The target is phosphohistidine phosphatase SixA from Acidimicrobiia.

Target sequence: MRDMAVHLIRHADAGRRGSWRGPDGERPLVDAGLAQAQALAVEPALARVRRILSSPLVRCVQTVQPLADTLGIVVEPNPALAEGADIEQSWALLESLAGEEEAVLCSHGDVIPPLLERLAHRGIPVAGPDGNVAKGSVWTVEAAPDGRLTTARLGFAP

Starting nanobody, numbered sequentially along the chain: QVQLQESGGGLVQPGGSLRLSCAASGRTSGYIVMSWFRQAPGKEREFVAVANWDGSRTFYADSVQGRFTVSRDDAKNTVYLQMNSLKPEDTAVYYCAILTWTRGADSELYWGQGTQVTVSA

Predicted starting complex, target first:
């Protein structure tokens, strides 16, 4: 059995908060963000994903919905991925998926970078640009079959 | 810095076929995906099809699945939309859009000017 991957995805471009007049959690992707979501849907590295978990905020769900449609699976909302989530819960979620199924975790700029930082502090190699977790980027975290996290790297950035 | 030129639109009878082209210039690398969108009179622009840049994976809107095919000519930096079994409801201006990426930079979306497709008896 090969290593299993959990893909950490920061939601795609939703424009500036100041340009949206409704509740922030309902702020949708802009055209560029929709194109990024479509790019994820056709990314070969995500073709074997069996679960997609997402922040319940609209921009995150929209980021991964085209991928979910292509794969024939549903997007599972999870509050541990929401903006402002307790990072310990986000980390526990990542660990619970490691070695189980190939999965996507779609979240925000206050969740994805701290998870990557914790990986680095635990001595797990993290390969990619320092401090730059672009919207729509995919960071692939690999785990051995026993659940031990082995590497993280920037795999795709639409 | 990417310029897109669509061509191939026109007037066609129901059941007919057209092939749209989108030629990209101004950049030699960093393309991620090419998408086709369309906008019918009085309606919002809608997604039609997307292909990753090497053409290995594609995704289509339900309304065109099985009738439209995206392909790419590597030598010409050109992508195509083959439209078969055309229906009057396919009448629209068709736009190509290309998402680009450079290392360490945000992605950018570029649009073509559009090409008219009219399907009428």
């Amino acid at each position: 059995m090969r290593d299993m991957a959990v893909h950490l995805i920061r939601h795609a471009d939703a424009g500036r908060r100041g340009s949206w007049r409704g509740p922030d959690g309902e702020r949708p992707l802009v055209d560029a963000g929709l194109a990024q979501a479509q790019a994820l849907a056709v990314e070969p590295a995500l073709a074997r994903v069996r679960r997609i978990l997402s922040s319940p905020l609209v921009r995150c769900v929209q980021t991964v919905q085209p991928l979910a449609d292509t794969l024939g699976i549903v997007v599972e909302p999870n509050p541990a991925l929401a903006e402002g989530a307790d990072i310990e819960q986000s980390w526990a979620l990542l660990e619970s998926l490691a070695g189980e199924e190939e999965a996507v975790l779609c979240s925000h700029g206050d969740v994805i970078p701290p998870l990557l930082e914790r990986l680095a502090h635990r001595g797990i190699p993290v390969a990619g640009p320092d401090g730059n977790v672009a919207k729509g980027s995919v960071w692939t975290v690999e785990a051995a079959p026993d659940g031990r996290l082995t590497t993280a790297r920037l795999g795709f950035a639409p | 810095q990417v310029q897109l030129q669509e061509s191939g639109g026109g007037l066609v009878q129901p059941g007919g076929s057209l092939r749209l082209s989108c030629a990209a210039s101004g950049r030699t690398s960093g393309y991620i995906v090419m998408s086709w969108f369309r906008q019918a009179p009085g309606k919002e622009r809608e997604f039609v099809a997307v292909a990753n840049w090497d053409g290995s994976r594609t995704f289509y809107a339900d309304s065109v699945q099985g009738r439209f095919t995206v392909s790419r000519d590597d030598a010409k930096n050109t992508v195509y939309l083959q439209m078969n079994s055309l229906k009057p409801e396919d009448t629209a201006v068709y736009y190509c859009a290309i998402l680009t990426w450079t290392r360490g930079a945000d992605s950018e979306l570029y649009w073509g000017q559009g090409t008219q497709v009219t399907v009428s008896a």

Every structure and every effect on binding described here comes from computation, not experiment.

## Variant 1

Problem: What happens when the nanobody takes p.Thr58Val in CDR2 and p.Leu109Asp in CDR3?

Solution: Predicted affinity falls steeply, and no reliable pose emerges. The binder's Leu109 normally rests on the target's helical Asp31, Ala32 and Ala35, whereas Thr58 only grazes the target. A carboxylate beside Asp31 is the likelier culprit. The starting design remains the parent sequence.

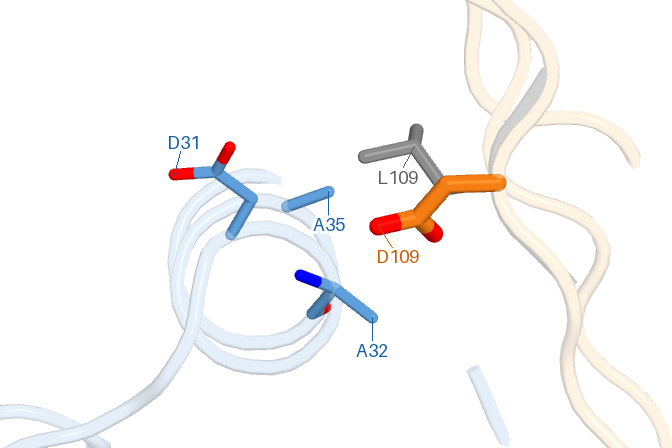
p.Leu109Asp laid onto the earlier pose near target Asp31, Ala32 and Ala35, with the old side chain gray, the new orange and target residues blue. Each close-up shows one of several predicted models, with close polar atoms joined by dashes; some don't hold up in repeat predictions, and the text doesn't count them.

## Variant 2

Problem: How does the parent sequence respond to p.Tyr31Ile in CDR1 with p.Trp101Arg in CDR3?

Solution: The modelled interaction gets stronger, and both substitutions are kept. Trp101 lies against the target's loop residue Ala157, while arginine donates a hydrogen bond to its backbone. That bond may explain the gain, although binder position 31, with no steady contact either way, could act indirectly.

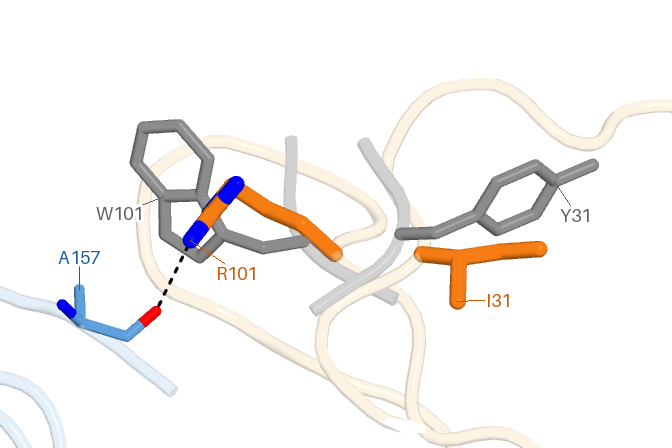
p.Trp101Arg and p.Tyr31Ile, with target Ala157.

## Variant 3

Problem: What follows from p.Ile32Phe in CDR1 and p.Leu109Lys in CDR3?

Solution: The pair is predicted to be severely damaging and is discarded. Phe32 gives up isoleucine's packing on the target's Phe156 and Pro158, and Lys109 merely brushes target Ala35. The binder's Arg101 gains a salt bridge to target Glu43, apparently a poor trade for the lost nonpolar contacts.

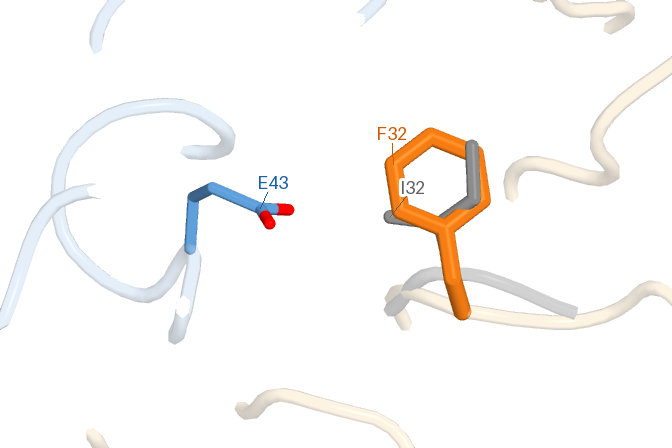
p.Ile32Phe near target Glu43, with the old binder laid onto the new pose.

## Variant 4

Problem: What do leucines contribute through p.Phe59Leu in CDR2 and p.Ala105Leu in CDR3?

Solution: Predicted affinity rises, giving a new parent sequence. Ala105 scarcely reaches the target, but leucine settles against its Pro129, Ala134, Leu154 and Ala157. Covering this nonpolar patch probably outweighs the looser fit of Leu59, which only skims the helical surface that phenylalanine covered.

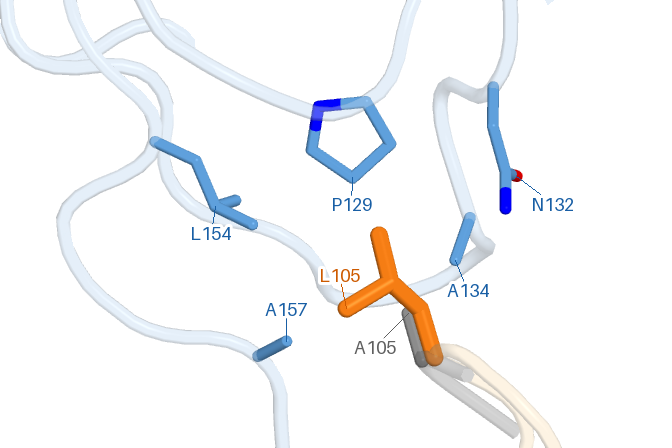
p.Ala105Leu among target Pro129, Asn132, Ala134, Leu154 and Ala157.

## Variant 5

Problem: How do p.Asn52Thr in CDR2 and p.Leu99Ile in CDR3 fare?

Solution: The modelled interaction gets much weaker, so neither stays. Thr52 lacks asparagine's hydrogen bond to the backbone of target Val42. Ile99 keeps target Pro158 but loses Ala35 and Gln36, perhaps because branching nearer the backbone changes its reach. Either substitution could be responsible.

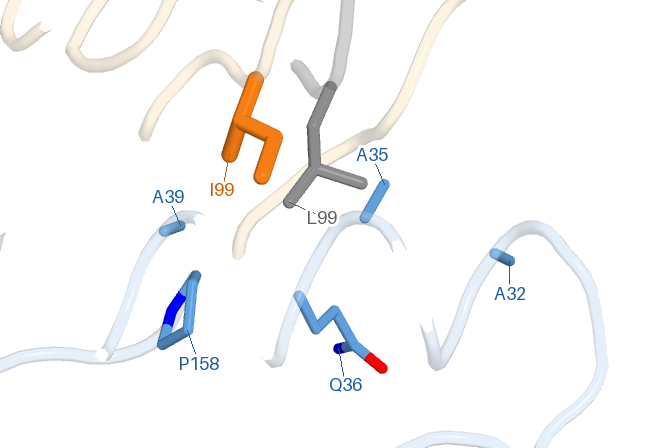
p.Leu99Ile beside target Ala35, Gln36 and Pro158.

## Variant 6

Problem: What is the effect of p.Leu59Lys in CDR2 with p.Arg103Ser in CDR3?

Solution: The combination is predicted to be advantageous and is carried forward. Unlike the loosely placed leucine, Lys59 hydrogen-bonds to the target's Gln38 and packs on its Ala41 and Pro66. A carbon chain with a polar tip plausibly suits this mixed surface. Binder position 103 makes no lasting contact before or after, so its share is unknown.

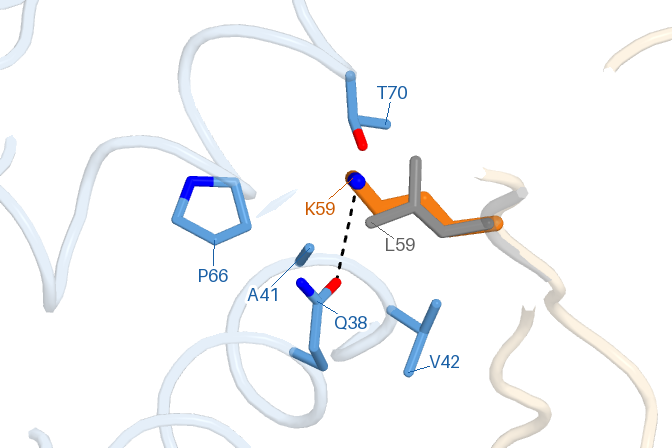
p.Leu59Lys with target Gln38, Ala41 and Pro66.

## Variant 7

Problem: What if p.Arg57Val in CDR2 and p.Arg101Phe in CDR3 replace arginines with nonpolar residues?

Solution: Predicted affinity falls sharply, and the parent sequence stands. Val57 still touches target Val42 but loses the bond to its backbone and the packing on Pro44. Phe101 hardly meets target Ala157 and cannot hydrogen-bond to it. Both sites seem to prefer long, flexible, polar-tipped side chains.

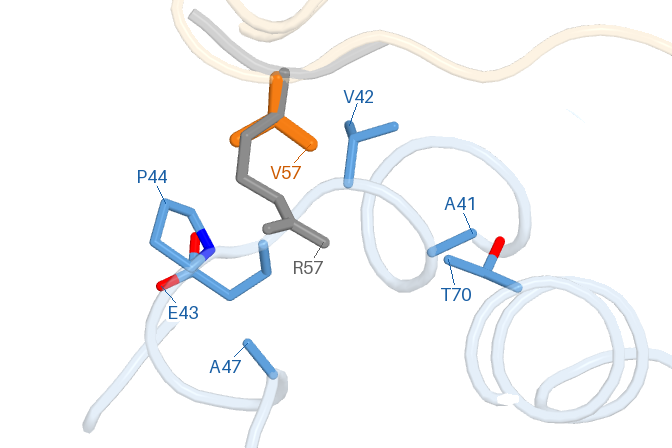
p.Arg57Val near target Val42 and Pro44.

## Variant 8

Problem: Where do p.Ser35Met in CDR1 and p.Arg57Lys in CDR2 lead?

Solution: The modelled interaction gets stronger, and both join the parent sequence. The binder's Met35 reaches the target's Ala35, a nonpolar contact that serine never holds. Lys57 keeps arginine's packing on target Val42 and Pro44 without the backbone bond, suggesting that reach matters more here than that bond.

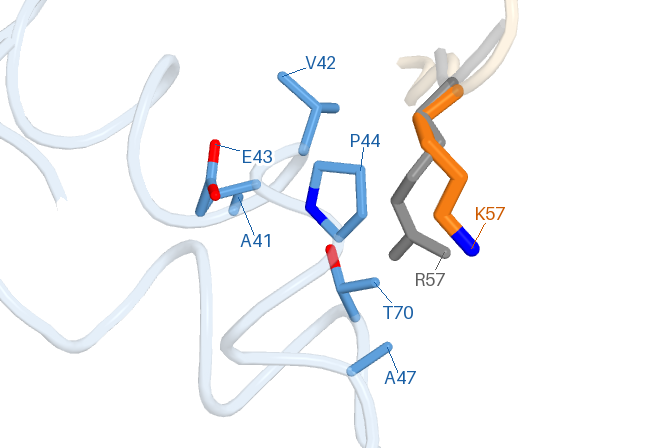
p.Arg57Lys near target Val42 and Pro44.

## Variant 9

Problem: How does CDR3 respond to p.Leu105Gly and p.Leu109Glu?

Solution: These substitutions are predicted to be highly damaging and are dropped. Gly105 has no side chain to cover the patch around target Leu154. Glu109 retains only target Ala32 and brings negative charge toward Asp31. The binder's Arg101 also releases target Ala157, so the disturbance seems to spread through the loop.

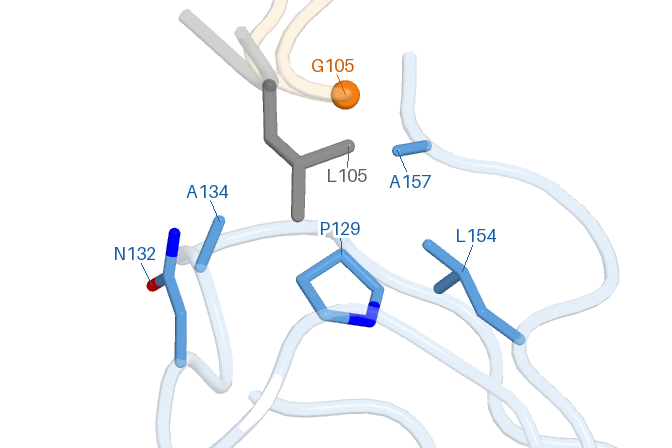
p.Leu105Gly with target Pro129, Ala134, Leu154 and Ala157.

## Variant 10

Problem: What comes of p.Lys59Ile in CDR2 and p.Ser107Met in CDR3?

Solution: Predicted affinity falls, leaving the parent sequence in place. Ile59 loses the hydrogen bond to target Gln38, and Met107 swaps a bond to the backbone of target Pro158 for packing on Phe156, Ala157 and Pro158. The pose shifts and the binder's Ile32 leaves that same segment, possibly displaced by the bulkier methionine.

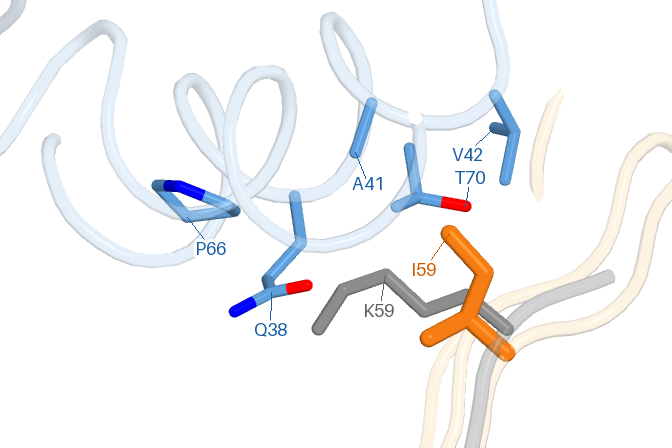
p.Lys59Ile among target Gln38, Ala41, Val42, Pro66 and Thr70.

## Variant 11

Problem: What changes with p.Val33Ala in CDR1 and p.Lys59Phe in CDR2?

Solution: The pair is predicted to be tolerated, with no clear gain, and is not adopted. Ala33 touches target Ala39 just as valine does. Phe59 forgoes the bond to target Gln38 but lies on Pro66, Asp69 and Thr70, so broad aromatic packing may substitute for lysine's polar contact.

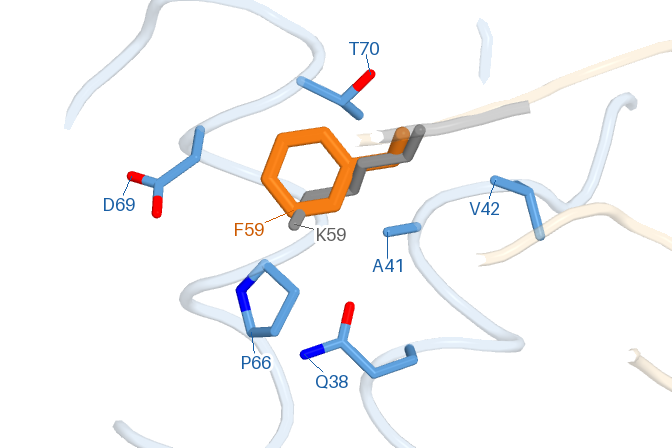
p.Lys59Phe with target Gln38, Pro66, Asp69 and Thr70.

## Variant 12

Problem: What happens with p.Ser107Thr and p.Leu109Asn, both in CDR3?

Solution: The modelled interaction gets far weaker, and the variant is set aside. Thr107 preserves the bond to the backbone of target Pro158. Asn109, however, loses target Asp31 and Ala35, and the binder's Arg101 lets go of target Ala157. Because asparagine is neutral, lost hydrophobic packing fits the results at position 109 better than charge repulsion alone.

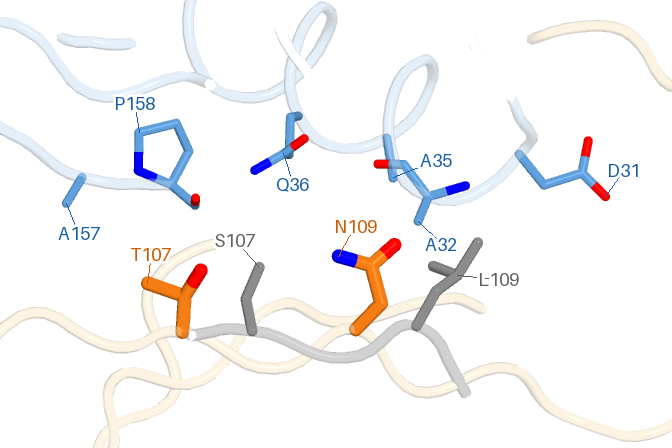
p.Leu109Asn and p.Ser107Thr with target Asp31, Ala32, Ala35 and Pro158.

## Variant 13

Problem: How do p.Ala51Leu in CDR2 and p.Leu105Gln in CDR3 compare with the parent sequence?

Solution: Predicted affinity is essentially unchanged, so the parent sequence stays. Binder position 51 goes from a glancing contact to no steady one. Gln105 loses target Pro129 but keeps Ala134, Leu154 and Ala157, and hydrogen-bonds to the backbone of Asn132 and Ala134. This site evidently accepts a polar side chain that can find partners.

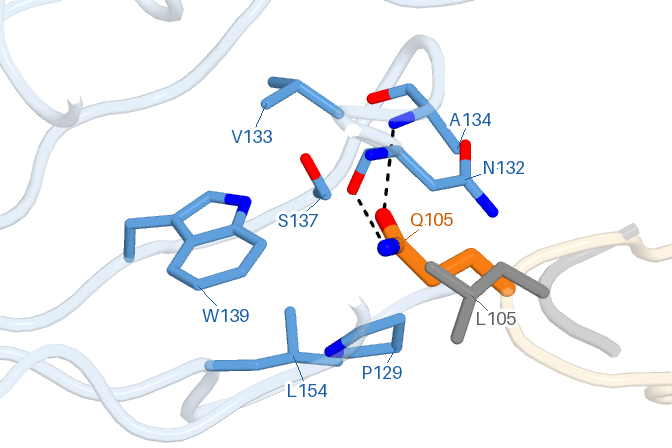
p.Leu105Gln with target Pro129, Asn132, Ala134 and Leu154.

## Variant 14

Problem: What if p.Lys57Arg and p.Lys59Phe restore the original CDR2 residues?

Solution: The modelled interaction holds about level, and the lysines are retained. Arg57 packs on target Val42 and Pro44 as lysine does, while Phe59 trades target Gln38, Ala41 and Pro66 for Asp69 and Thr70. The earlier gains may therefore owe something to the lysines' companion substitutions, though none is tested alone.

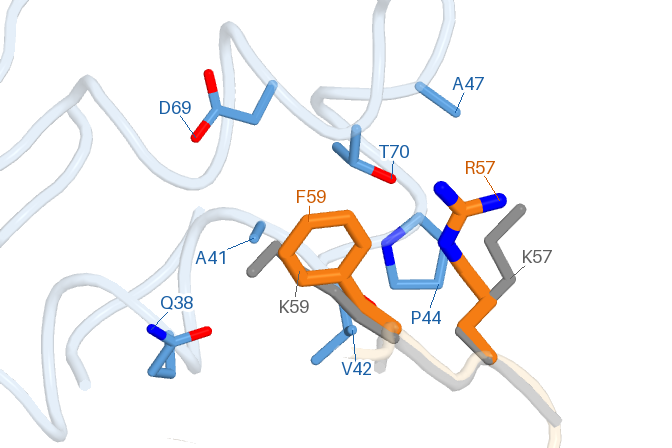
p.Lys59Phe and p.Lys57Arg with target Gln38, Val42, Pro44, Asp69 and Thr70.

## Variant 15

Problem: What results from p.Ile32Phe in CDR1 with p.Leu99Ser in CDR3?

Solution: Predicted affinity falls, and neither is kept. Phe32 holds target Pro158 but loses Phe156. Ser99 appears too short to bridge target Ala35, Gln36 and Pro158 as leucine does. The binder's Arg101 leaves target Ala157 for a salt bridge with Glu43, which again brings no rescue.

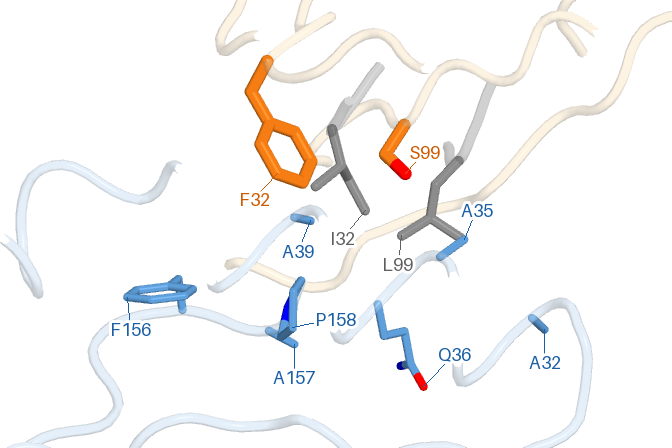
p.Ile32Phe and p.Leu99Ser with target Ala35, Gln36, Phe156 and Pro158.

## Variant 16

Problem: How does the binder fare with p.Ile32Arg in CDR1 and p.Arg101Tyr in CDR3?

Solution: This pairing is predicted to be damaging and is left behind. Arg32 abandons target Phe156 and Pro158 for a salt bridge with Glu43. Tyr101 finds no stable partner in place of target Ala157, and the binder's Leu99 loses its packing too. An exposed ion pair probably cannot repay these losses.

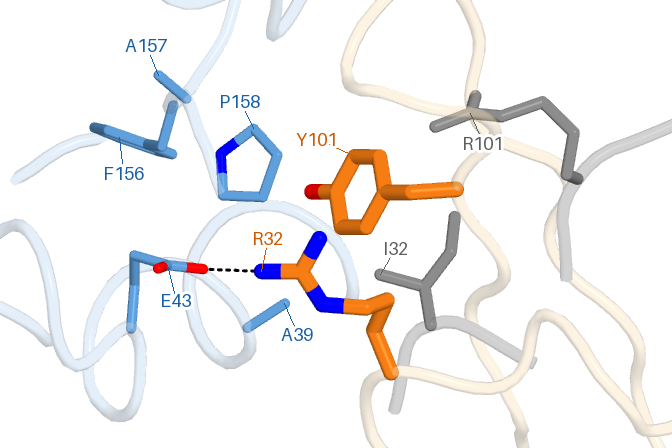
p.Ile32Arg and p.Arg101Tyr with target Glu43, Phe156, Ala157 and Pro158.

## Variant 17

Problem: What do p.Leu99Asn and p.Ser107Tyr do in CDR3?

Solution: The modelled interaction gets drastically weaker, with no trustworthy pose, and the parent sequence is unchanged. The binder's Leu99 and Ser107 normally both engage target Pro158. Asparagine may spoil the nonpolar packing and tyrosine may crowd the site, but without a pose these remain conjectures.

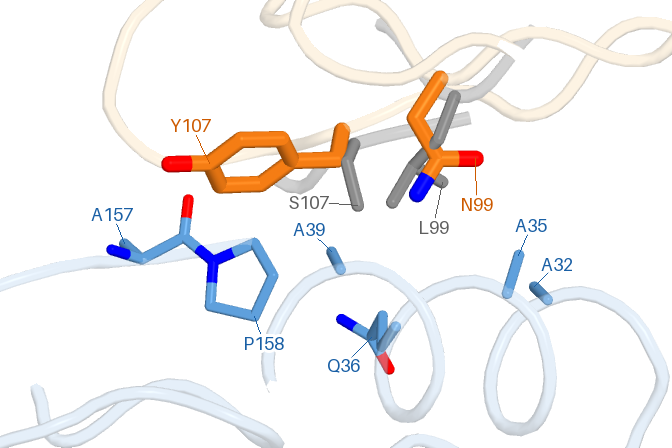
p.Ser107Tyr and p.Leu99Asn laid onto the earlier pose near target Ala35, Gln36 and Pro158.

## Variant 18

Problem: What is the outcome of p.Val33Tyr and p.Met35Ser in CDR1?

Solution: Predicted affinity falls a long way, no dependable pose is found, and both are rejected. Serine presumably forfeits methionine's contact with target Ala35, but earlier designs dock with Ser35. Suspicion thus rests on Tyr33, which may be too large for valine's place against target Ala39.

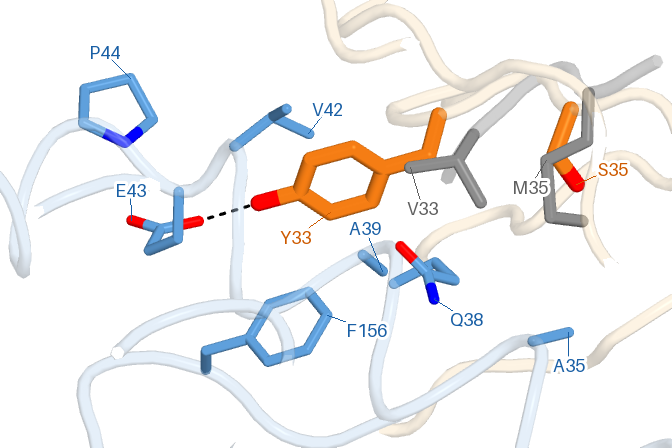
p.Val33Tyr and p.Met35Ser with target Ala35 and Ala39.

## What the predictions favor

Variant 8 is the best design overall, with a confidently modelled interface and predicted affinity far above the start. It carries p.Tyr31Ile, p.Ser35Met, p.Arg57Lys, p.Phe59Lys, p.Trp101Arg, p.Arg103Ser and p.Ala105Leu.

Final sequence: QVQLQESGGGLVQPGGSLRLSCAASGRTSGIIVMMWFRQAPGKEREFVAVANWDGSKTKYADSVQGRFTVSRDDAKNTVYLQMNSLKPEDTAVYYCAILTRTSGLDSELYWGQGTQVTVSA

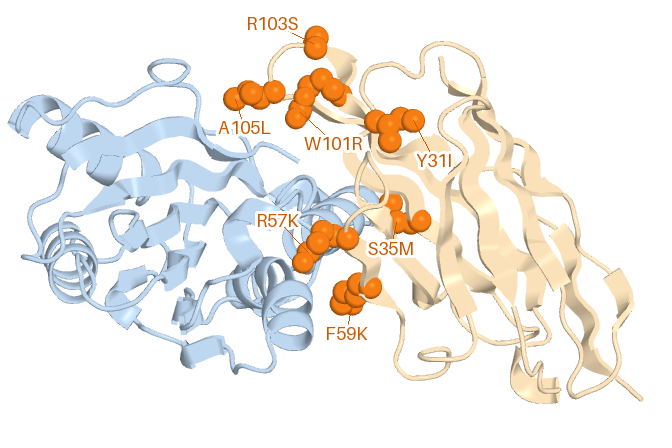
The final complex, with the target pale blue, the binder pale orange and side chains that differ from the start as orange spheres.

Substitutions come in pairs, so each position's preference is an inference. Along the target's helical face from Asp31 to Ala39, the predictions favor aliphatic packing: the binder's Leu109 and Leu99, supported by Met35 and a small valine or alanine at 33. Near target Gln38 to Pro44, they favor binder Asn52, lysine or arginine at 57, and lysine or phenylalanine at 59. The framework's Phe47 and Trp111, never varied, rest on target Gln38 and Asp31 respectively.

At the target's Phe156 to Pro158, they favor the binder's Ile32 for packing, with Arg101 and a small Ser107 bonding to the backbone. Binder position 105 wants enough length to cover target Ala134 and Leu154, as leucine or glutamine has.

They disfavor polar or charged replacements for the binder's Leu99 and Leu109, aromatics at 32 and 101, bulk at 33 and 107, short side chains at 57 and 105, and trading nonpolar packing for a salt bridge to target Glu43.